# Swapping side chains in a nanobody against GvpG

The target was the gas vesicle protein GvpG from Flavobacterium.

Target sequence: MVKTQLQEVFGKLSPYVKNRVMPVIDILLERAEDLDSMNRKDNVDYYEDELESIMKEVRKIKYIEDQWQIMNAKLKNN

Starting nanobody sequence: ELQLVESGGGLVQAGGSLTVSCAASGFPISLVFMGWSRQAPGKERELVAGIDPRGKINYADTVKGRFTISRDNAKNTLYLQMNSLKPEDTAMYYCARGRLTGGGGRYRFDYWGQGTQVTVSG

The site was mostly helical. It included a hydrophobic patch at target Val24 and Ile27, an acidic cluster of Glu30, Glu33 and Asp34, and a stretch presenting Tyr46, Asp49, Glu50 and Ser53.

All three of the nanobody's binding loops took part. In CDR1, Phe27, Pro28, Leu31 and Val32 covered the hydrophobic patch. In CDR2, Pro53 met target Arg31 and Arg54 paired with target Glu50. In CDR3, Arg97 touched target Ile27, while Arg99 and Asp110 faced the acidic cluster. Numbering is sequential along each chain and follows no antibody scheme.

Every structure and binding change here came from computational prediction, with nothing measured. Each trial made its swaps in the best binder so far, called the parent sequence.

## Trial 1: Phe33 to His, Arg108 to Gln

Owing to Phe33 to His and Arg108 to Gln, the predicted complex weakened. Neither position held a consistent contact with the target before or after, so the contacts did not explain the loss.

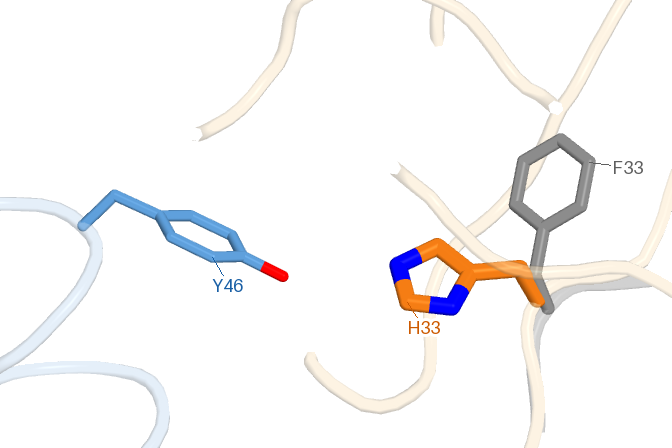
Phe33 to His, with the old side chain in gray, the new one in orange and target Tyr46 in blue. The close-ups each come from a single predicted structure, whose polar contacts are dashed; the description keeps to bonds found in a majority of the models.

## Trial 2: Gly26 to Met, Val32 to Trp, Arg54 to His

Three loop swaps, Gly26 to Met, Val32 to Trp and Arg54 to His, sharply weakened predicted binding. In the parent, Gly26 grazed target Pro23, Val32 rested on target Ile27, and Arg54 formed a salt bridge with target Glu50. The variant could not be placed reliably. Tryptophan may have been too bulky at position 32.

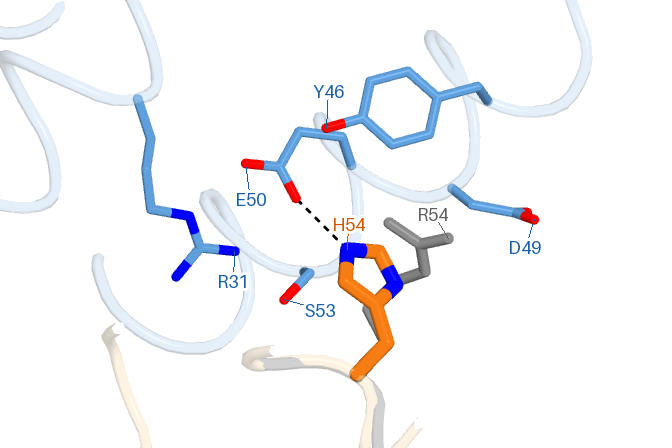
Arg54 to His, with target Tyr46, Asp49, Glu50 and Ser53.

## Trial 3: Arg54 to Trp, Arg99 to Asn

With Arg54 to Trp and Arg99 to Asn in place, the binder was predicted to fall far behind the parent sequence. Both arginines had formed salt bridges, Arg54 with target Glu50 and Arg99 with target Glu33 and Asp34. No dependable binding mode emerged, plausibly because neutral replacements offered these acids less attraction.

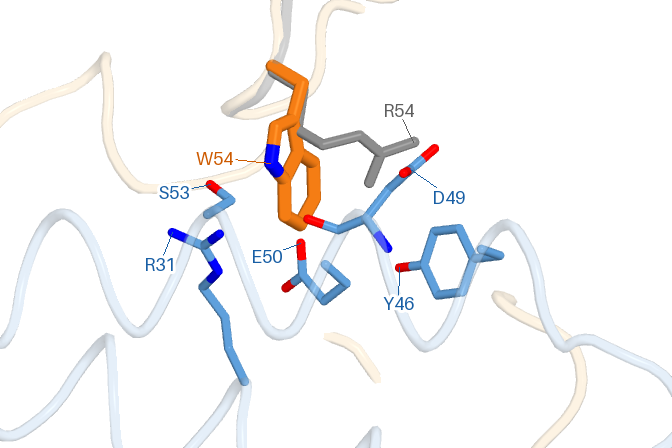
Arg54 to Trp, overlaid on the parent's pose, with target Tyr46, Asp49 and Glu50.

## Trial 4: Val32 to Met, Pro53 to Ile, Gly104 to Trp

Val32 to Met, Pro53 to Ile and Gly104 to Trp greatly reduced computed binding. Val32 and Pro53 had sat against target Ile27 and Arg31 respectively, while Gly104 had no regular partner. All three side chains grew, so crowding was possible, but the new arrangement was too uncertain to tell.

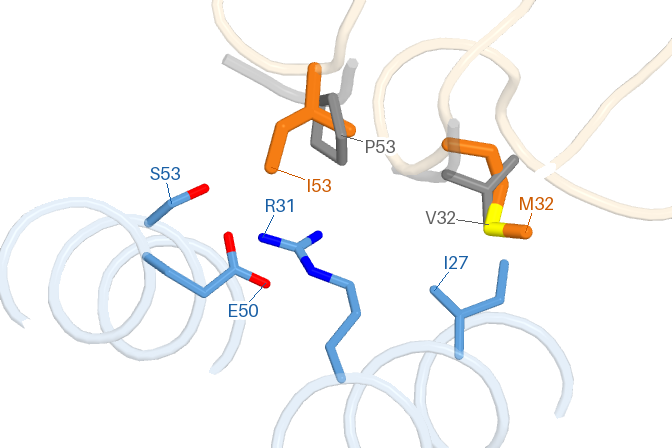
Pro53 to Ile and Val32 to Met, with target Ile27 and Arg31.

## Trial 5: Arg99 to Gly, Arg108 to Gly

Given Arg99 to Gly and Arg108 to Gly, binding was expected to be much diminished. Only Arg99 had engaged the target, making its salt bridges the likelier loss. Two more glycines could also have loosened CDR3, though the variant gave no trustworthy structure to inspect.

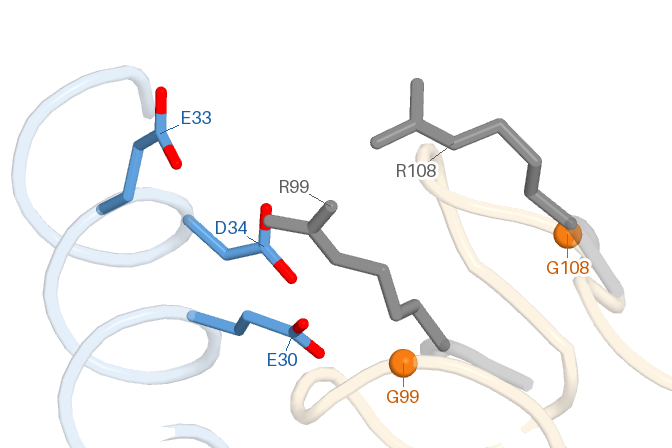
Arg99 to Gly and Arg108 to Gly, overlaid on the parent's pose, with target Glu30, Glu33 and Asp34.

## Trial 6: Leu31 to Val, Arg99 to Glu

Against the parent sequence, Leu31 to Val with Arg99 to Glu was predicted to be far weaker. Leu31 had spanned target Val24, Ile27 and Glu57, a reach that valine might lack. Glu99 would have brought negative charge to the target's acidic cluster. Both explanations remained inferences, since the binder's position was unresolved.

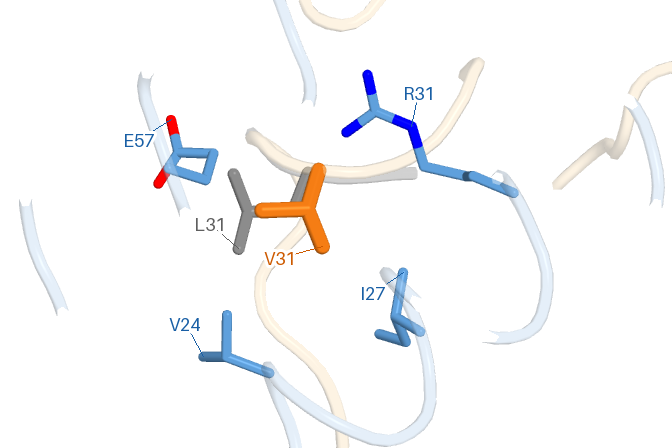
Leu31 to Val, with target Val24, Ile27, Arg31 and Glu57.

## Trial 7: Gly26 to Ala, Leu31 to Phe, Leu100 to Thr

Owing to Gly26 to Ala, Leu31 to Phe and Leu100 to Thr, the modelled complex weakened severely. Gly26 and Leu100 had only brushed target Pro23 and Tyr46. Leu31 had been more involved, adding a backbone hydrogen bond with target Arg31 to its packing. A rigid ring may have fitted poorly there, but no reliable geometry was available.

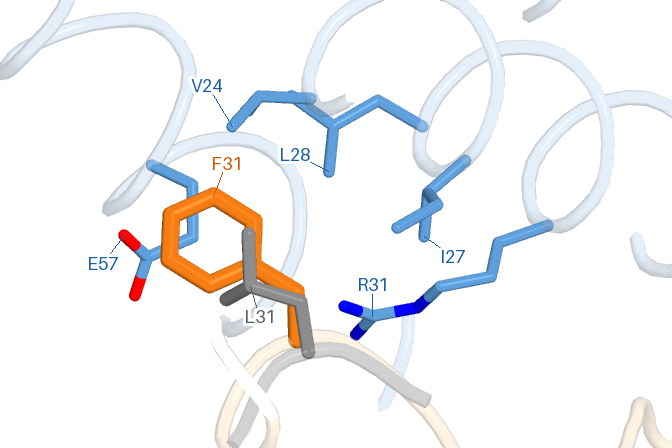
Leu31 to Phe, with target Val24, Ile27, Leu28 and Arg31.

## Trial 8: Leu31 to Lys, Val32 to Leu, Arg99 to His

The CDR1 and CDR3 swaps Leu31 to Lys, Val32 to Leu and Arg99 to His cut predicted binding steeply. The binder found no convincing placement. In the old arrangement, lysine would have carried charge onto the hydrophobic patch, while a short, mostly neutral histidine would have struggled to replace Arg99's salt bridges.

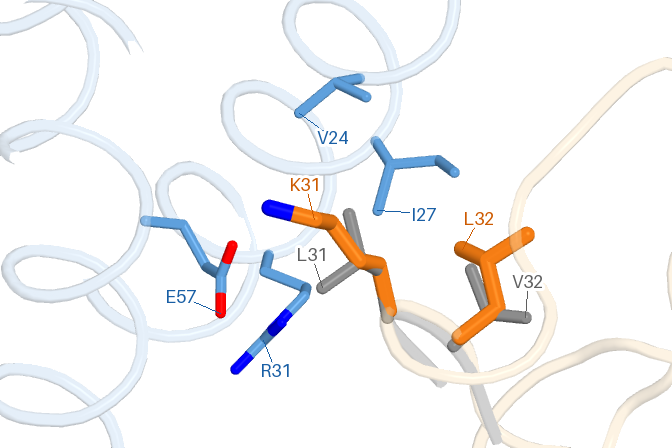
Leu31 to Lys and Val32 to Leu, overlaid on the parent's pose, with target Val24 and Ile27.

## Trial 9: Arg54 to Lys, Gly103 to Pro

With Arg54 to Lys and Gly103 to Pro in place, predicted binding roughly matched the parent's. Lys54 kept the salt bridge to target Glu50 and the contact with Ser53, but left Tyr46 and Asp49. Pro103 leaned on target Asn43 and Tyr46, which glycine had only grazed. Binder Arg97 and Arg99 lost their packing with target Ile27 and Glu30, respectively. Gains and losses may have cancelled, and the starting sequence remained the parent.

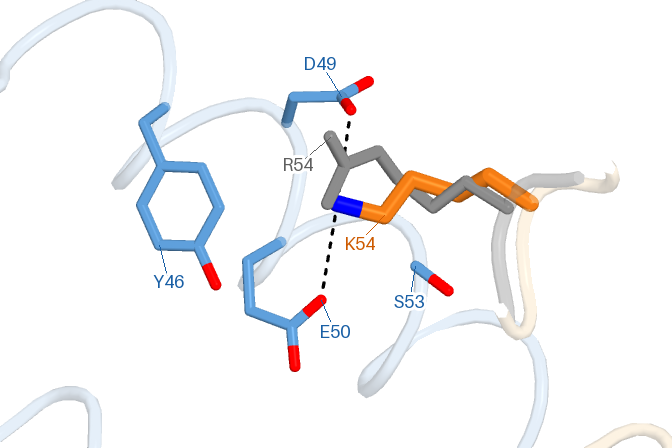
Arg54 to Lys, with target Tyr46, Asp49, Glu50 and Ser53.

## Trial 10: Arg54 to His, Asn58 to Ser

Arg54 to His and Asn58 to Ser improved predicted binding. His54 stayed against target Asp49, gave up Tyr46 and Ser53, and replaced the Glu50 salt bridge with a hydrogen bond. Position 58 made no lasting contact either way, suggesting that the compact histidine suited this spot and that its companions had caused the drop in trial 2. Both swaps were carried forward.

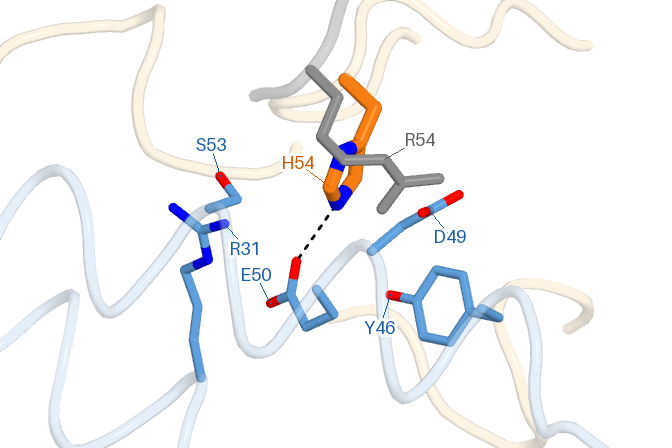
Arg54 to His, with target Arg31, Tyr46, Asp49 and Glu50.

## Trial 11: His54 to Arg, Ile57 to Thr

Given His54 to Arg and Ile57 to Thr, weaker binding was expected. Arginine again lay along target Tyr46, Asp49 and Ser53, but the hydrogen bond to Glu50 disappeared and the salt bridge did not return. That supported histidine at 54, although position 57, with no steady partner before or after, could have acted indirectly.

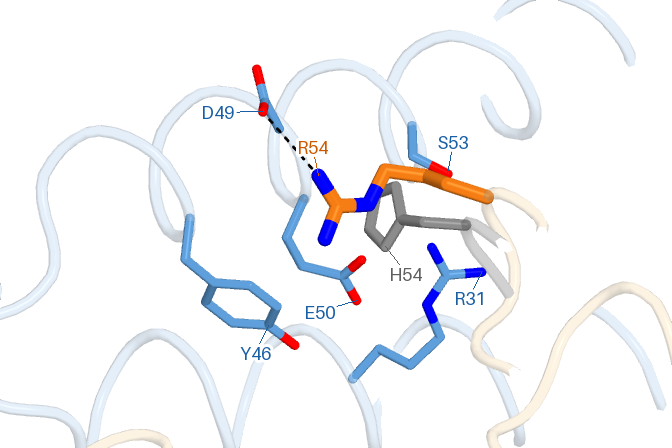
His54 to Arg, with target Tyr46, Asp49, Glu50 and Ser53.

## Trial 12: Pro53 to Tyr, Arg97 to Ile, Arg99 to Asn

Compared with the parent sequence, Pro53 to Tyr, Arg97 to Ile and Arg99 to Asn gave far weaker computed binding. In this parent, Arg97 touched target Ile27 and also paired with Glu30. The swaps thus removed both positive partners of the acidic cluster, along with the proline against target Arg31. The resulting pose was uncertain.

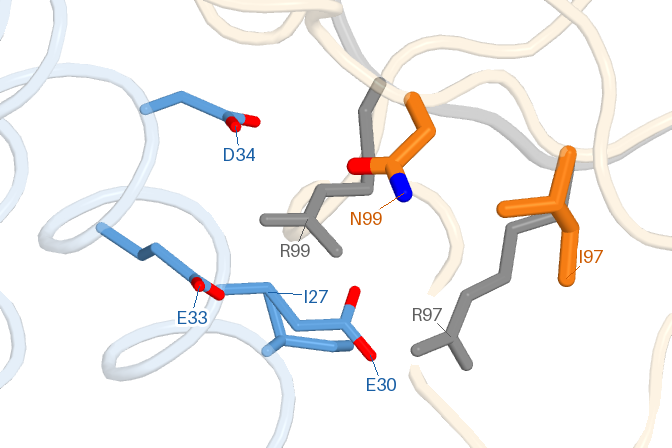
Arg99 to Asn and Arg97 to Ile, overlaid on the parent's pose, with target Ile27, Glu30, Glu33 and Asp34.

## Trial 13: Pro53 to Gln, Arg99 to Tyr, Leu100 to Gln

Owing to Pro53 to Gln, Arg99 to Tyr and Leu100 to Gln, the predicted complex became much weaker. Its interface could not be defined. Leu100 had only skimmed target Asp34 and Tyr46, so the loss of Arg99's charge or Pro53's rigid ring seemed the more probable cause.

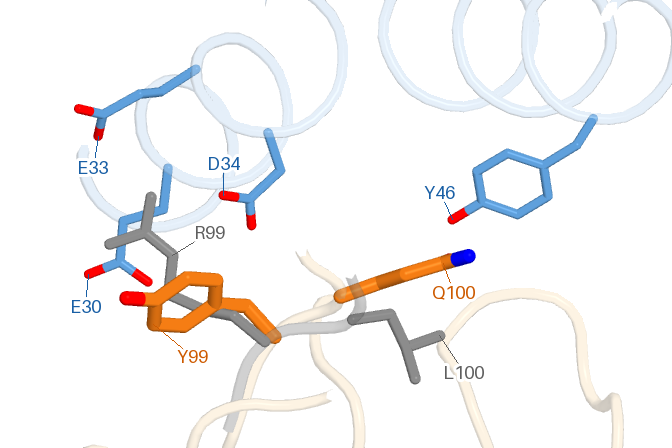
Arg99 to Tyr and Leu100 to Gln, overlaid on the parent's pose, with target Glu33, Asp34 and Tyr46.

## Trial 14: Val32 to Leu, Pro53 to Tyr, His54 to Tyr

Three enlargements, Val32 to Leu, Pro53 to Tyr and His54 to Tyr, strongly weakened modelled binding. The old residues had met target Ile27, Arg31, and Asp49 with Glu50, in that order. Adjacent tyrosines may have overfilled the space around CDR2, though the variant had no credible fit to show this.

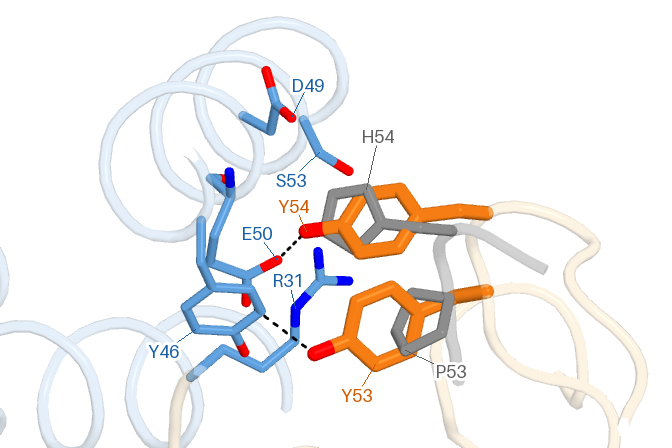
His54 to Tyr and Pro53 to Tyr, with target Arg31, Asp49 and Glu50.

## Trial 15: Val32 to Leu, Arg97 to Ser

With Val32 to Leu and Arg97 to Ser in place, the binder was expected to trail the parent by a wide margin. Both old residues had touched target Ile27, and serine could not reproduce Arg97's salt bridge to target Glu30. The placement was unreliable, and either swap could have been responsible.

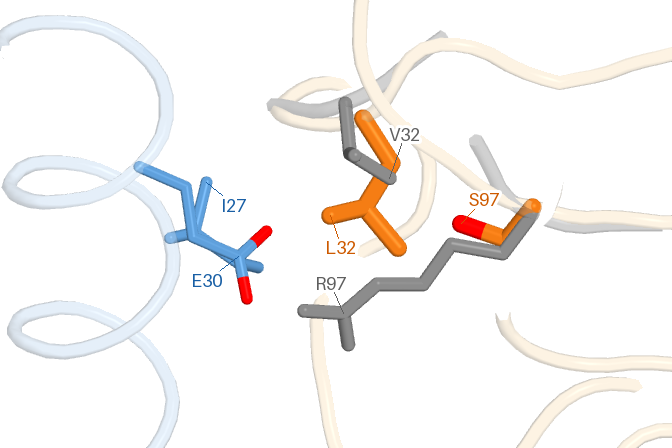
Arg97 to Ser and Val32 to Leu, overlaid on the parent's pose, with target Ile27 and Glu30.

## Trial 16: Gly104 to Pro, Asp110 to Leu

Gly104 to Pro and Asp110 to Leu strengthened predicted binding. Where glycine had lacked a partner, Pro104 settled against target Asn43 and Tyr46. Leu110 made no consistent contact, but the swap removed a negative charge near target Glu30. Binder Leu100 also gained a backbone hydrogen bond to target Asp34. New packing, a stiffer loop and reduced repulsion could each have helped. Both swaps joined the parent sequence.

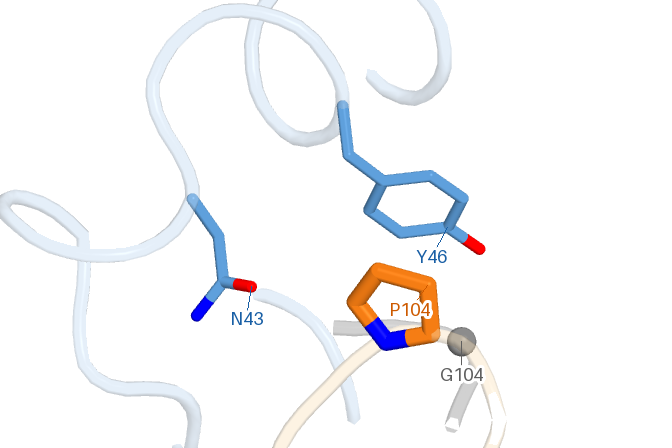
Gly104 to Pro, with target Asn43 and Tyr46.

## Trial 17: His54 to Tyr, Pro104 to Thr

Given His54 to Tyr and Pro104 to Thr, expected binding fell sharply. Tyr54 hydrogen-bonded to both the side chain and backbone of target Glu50 and touched Ser53, but left Asp49. Thr104 lost proline's hold on target Asn43 and Tyr46. The added hydrogen bonding apparently did not compensate for the changes in packing or loop rigidity.

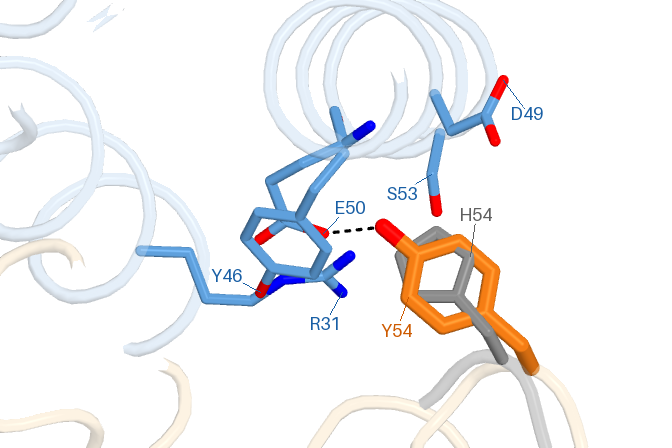
His54 to Tyr, with target Asp49, Glu50 and Ser53.

## Trial 18: Val32 to Thr, Gly103 to Pro, Phe109 to Ile

Against the parent sequence, Val32 to Thr, Gly103 to Pro and Phe109 to Ile gave stronger predicted binding. Threonine, similar in shape to valine, stayed on target Ile27. Gly103 had grazed target Asn43, while Pro103 and both versions of position 109 had no stable partner. Binder Pro104 gained target Met38, but Leu31 lost target Ile27 and Leu100 lost its hydrogen bond to target Asp34.

These mixed changes did not clearly explain the gain, although consecutive prolines may have steadied CDR3. All three swaps were kept.

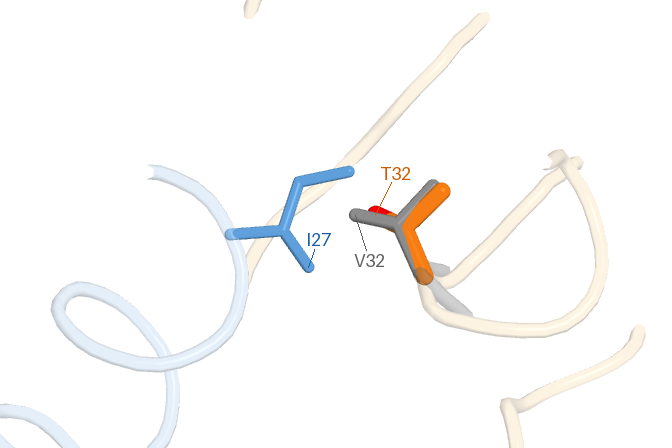
Val32 to Thr, with target Ile27.

## Trial 19: Leu31 to Tyr, Leu100 to Met

Owing to Leu31 to Tyr and Leu100 to Met, the computed complex weakened greatly. Tyr31 retained leucine's contacts, reached target Ile27 and hydrogen-bonded to target Glu57. Met100 kept target Asp34 and Tyr46 and added Met38, which binder Pro104 lost. The contacts did not account for so large a drop, though strain from the longer side chains was one possibility.

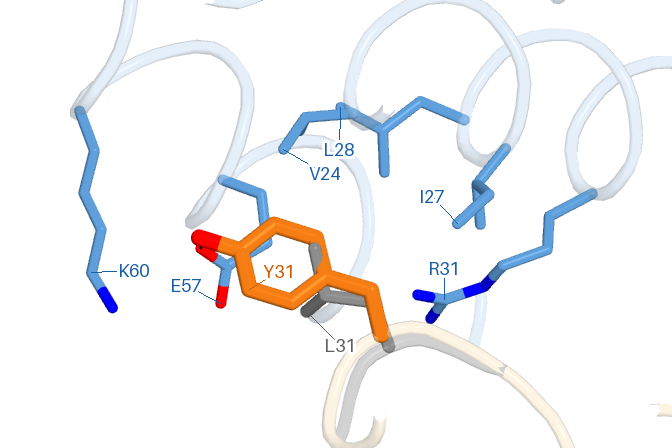
Leu31 to Tyr, with target Val24, Ile27, Arg31 and Glu57.

## The resulting nanobody

The best design came from trial 18, with a confidently modelled interface and far better predicted binding than the start. It carried Val32 to Thr, Arg54 to His, Asn58 to Ser, Gly103 to Pro, Gly104 to Pro, Phe109 to Ile and Asp110 to Leu.

Final sequence: ELQLVESGGGLVQAGGSLTVSCAASGFPISLTFMGWSRQAPGKERELVAGIDPHGKISYADTVKGRFTISRDNAKNTLYLQMNSLKPEDTAMYYCARGRLTGPPGRYRILYWGQGTQVTVSG

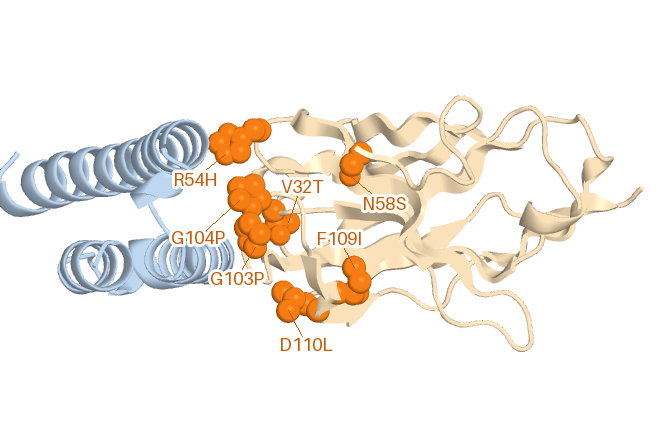
The whole final complex, with the target in pale blue, the binder in pale orange and side chains that differ from the start as orange spheres.

## What GvpG wants from a binder

Because swaps always came in groups, preferences at single positions are inferences. Over the target's hydrophobic patch, the predictions favored binder Leu31 and a small branched residue, threonine or valine, at 32. Binder Phe27 and Pro28 completed that surface and were never varied.

At the target's acidic cluster, they favored binder Arg97 for Glu30 and binder Arg99 for Glu33 and Asp34, with a neutral residue at binder position 110. In CDR2, they favored Pro53 against target Arg31 and a compact hydrogen-bonding side chain, His54, against target Asp49 and Glu50. In CDR3, they favored nonpolar packing around target Tyr46 from Leu100 and Pro104, the latter also reaching target Met38 and Asn43.

The predictions argued against replacing binder Leu31, Pro53, Arg97, Arg99 or Leu100, enlarging position 32, or putting tyrosine or tryptophan at 54. Every variant containing one of those changes was predicted to bind far more weakly, even when it made additional contacts.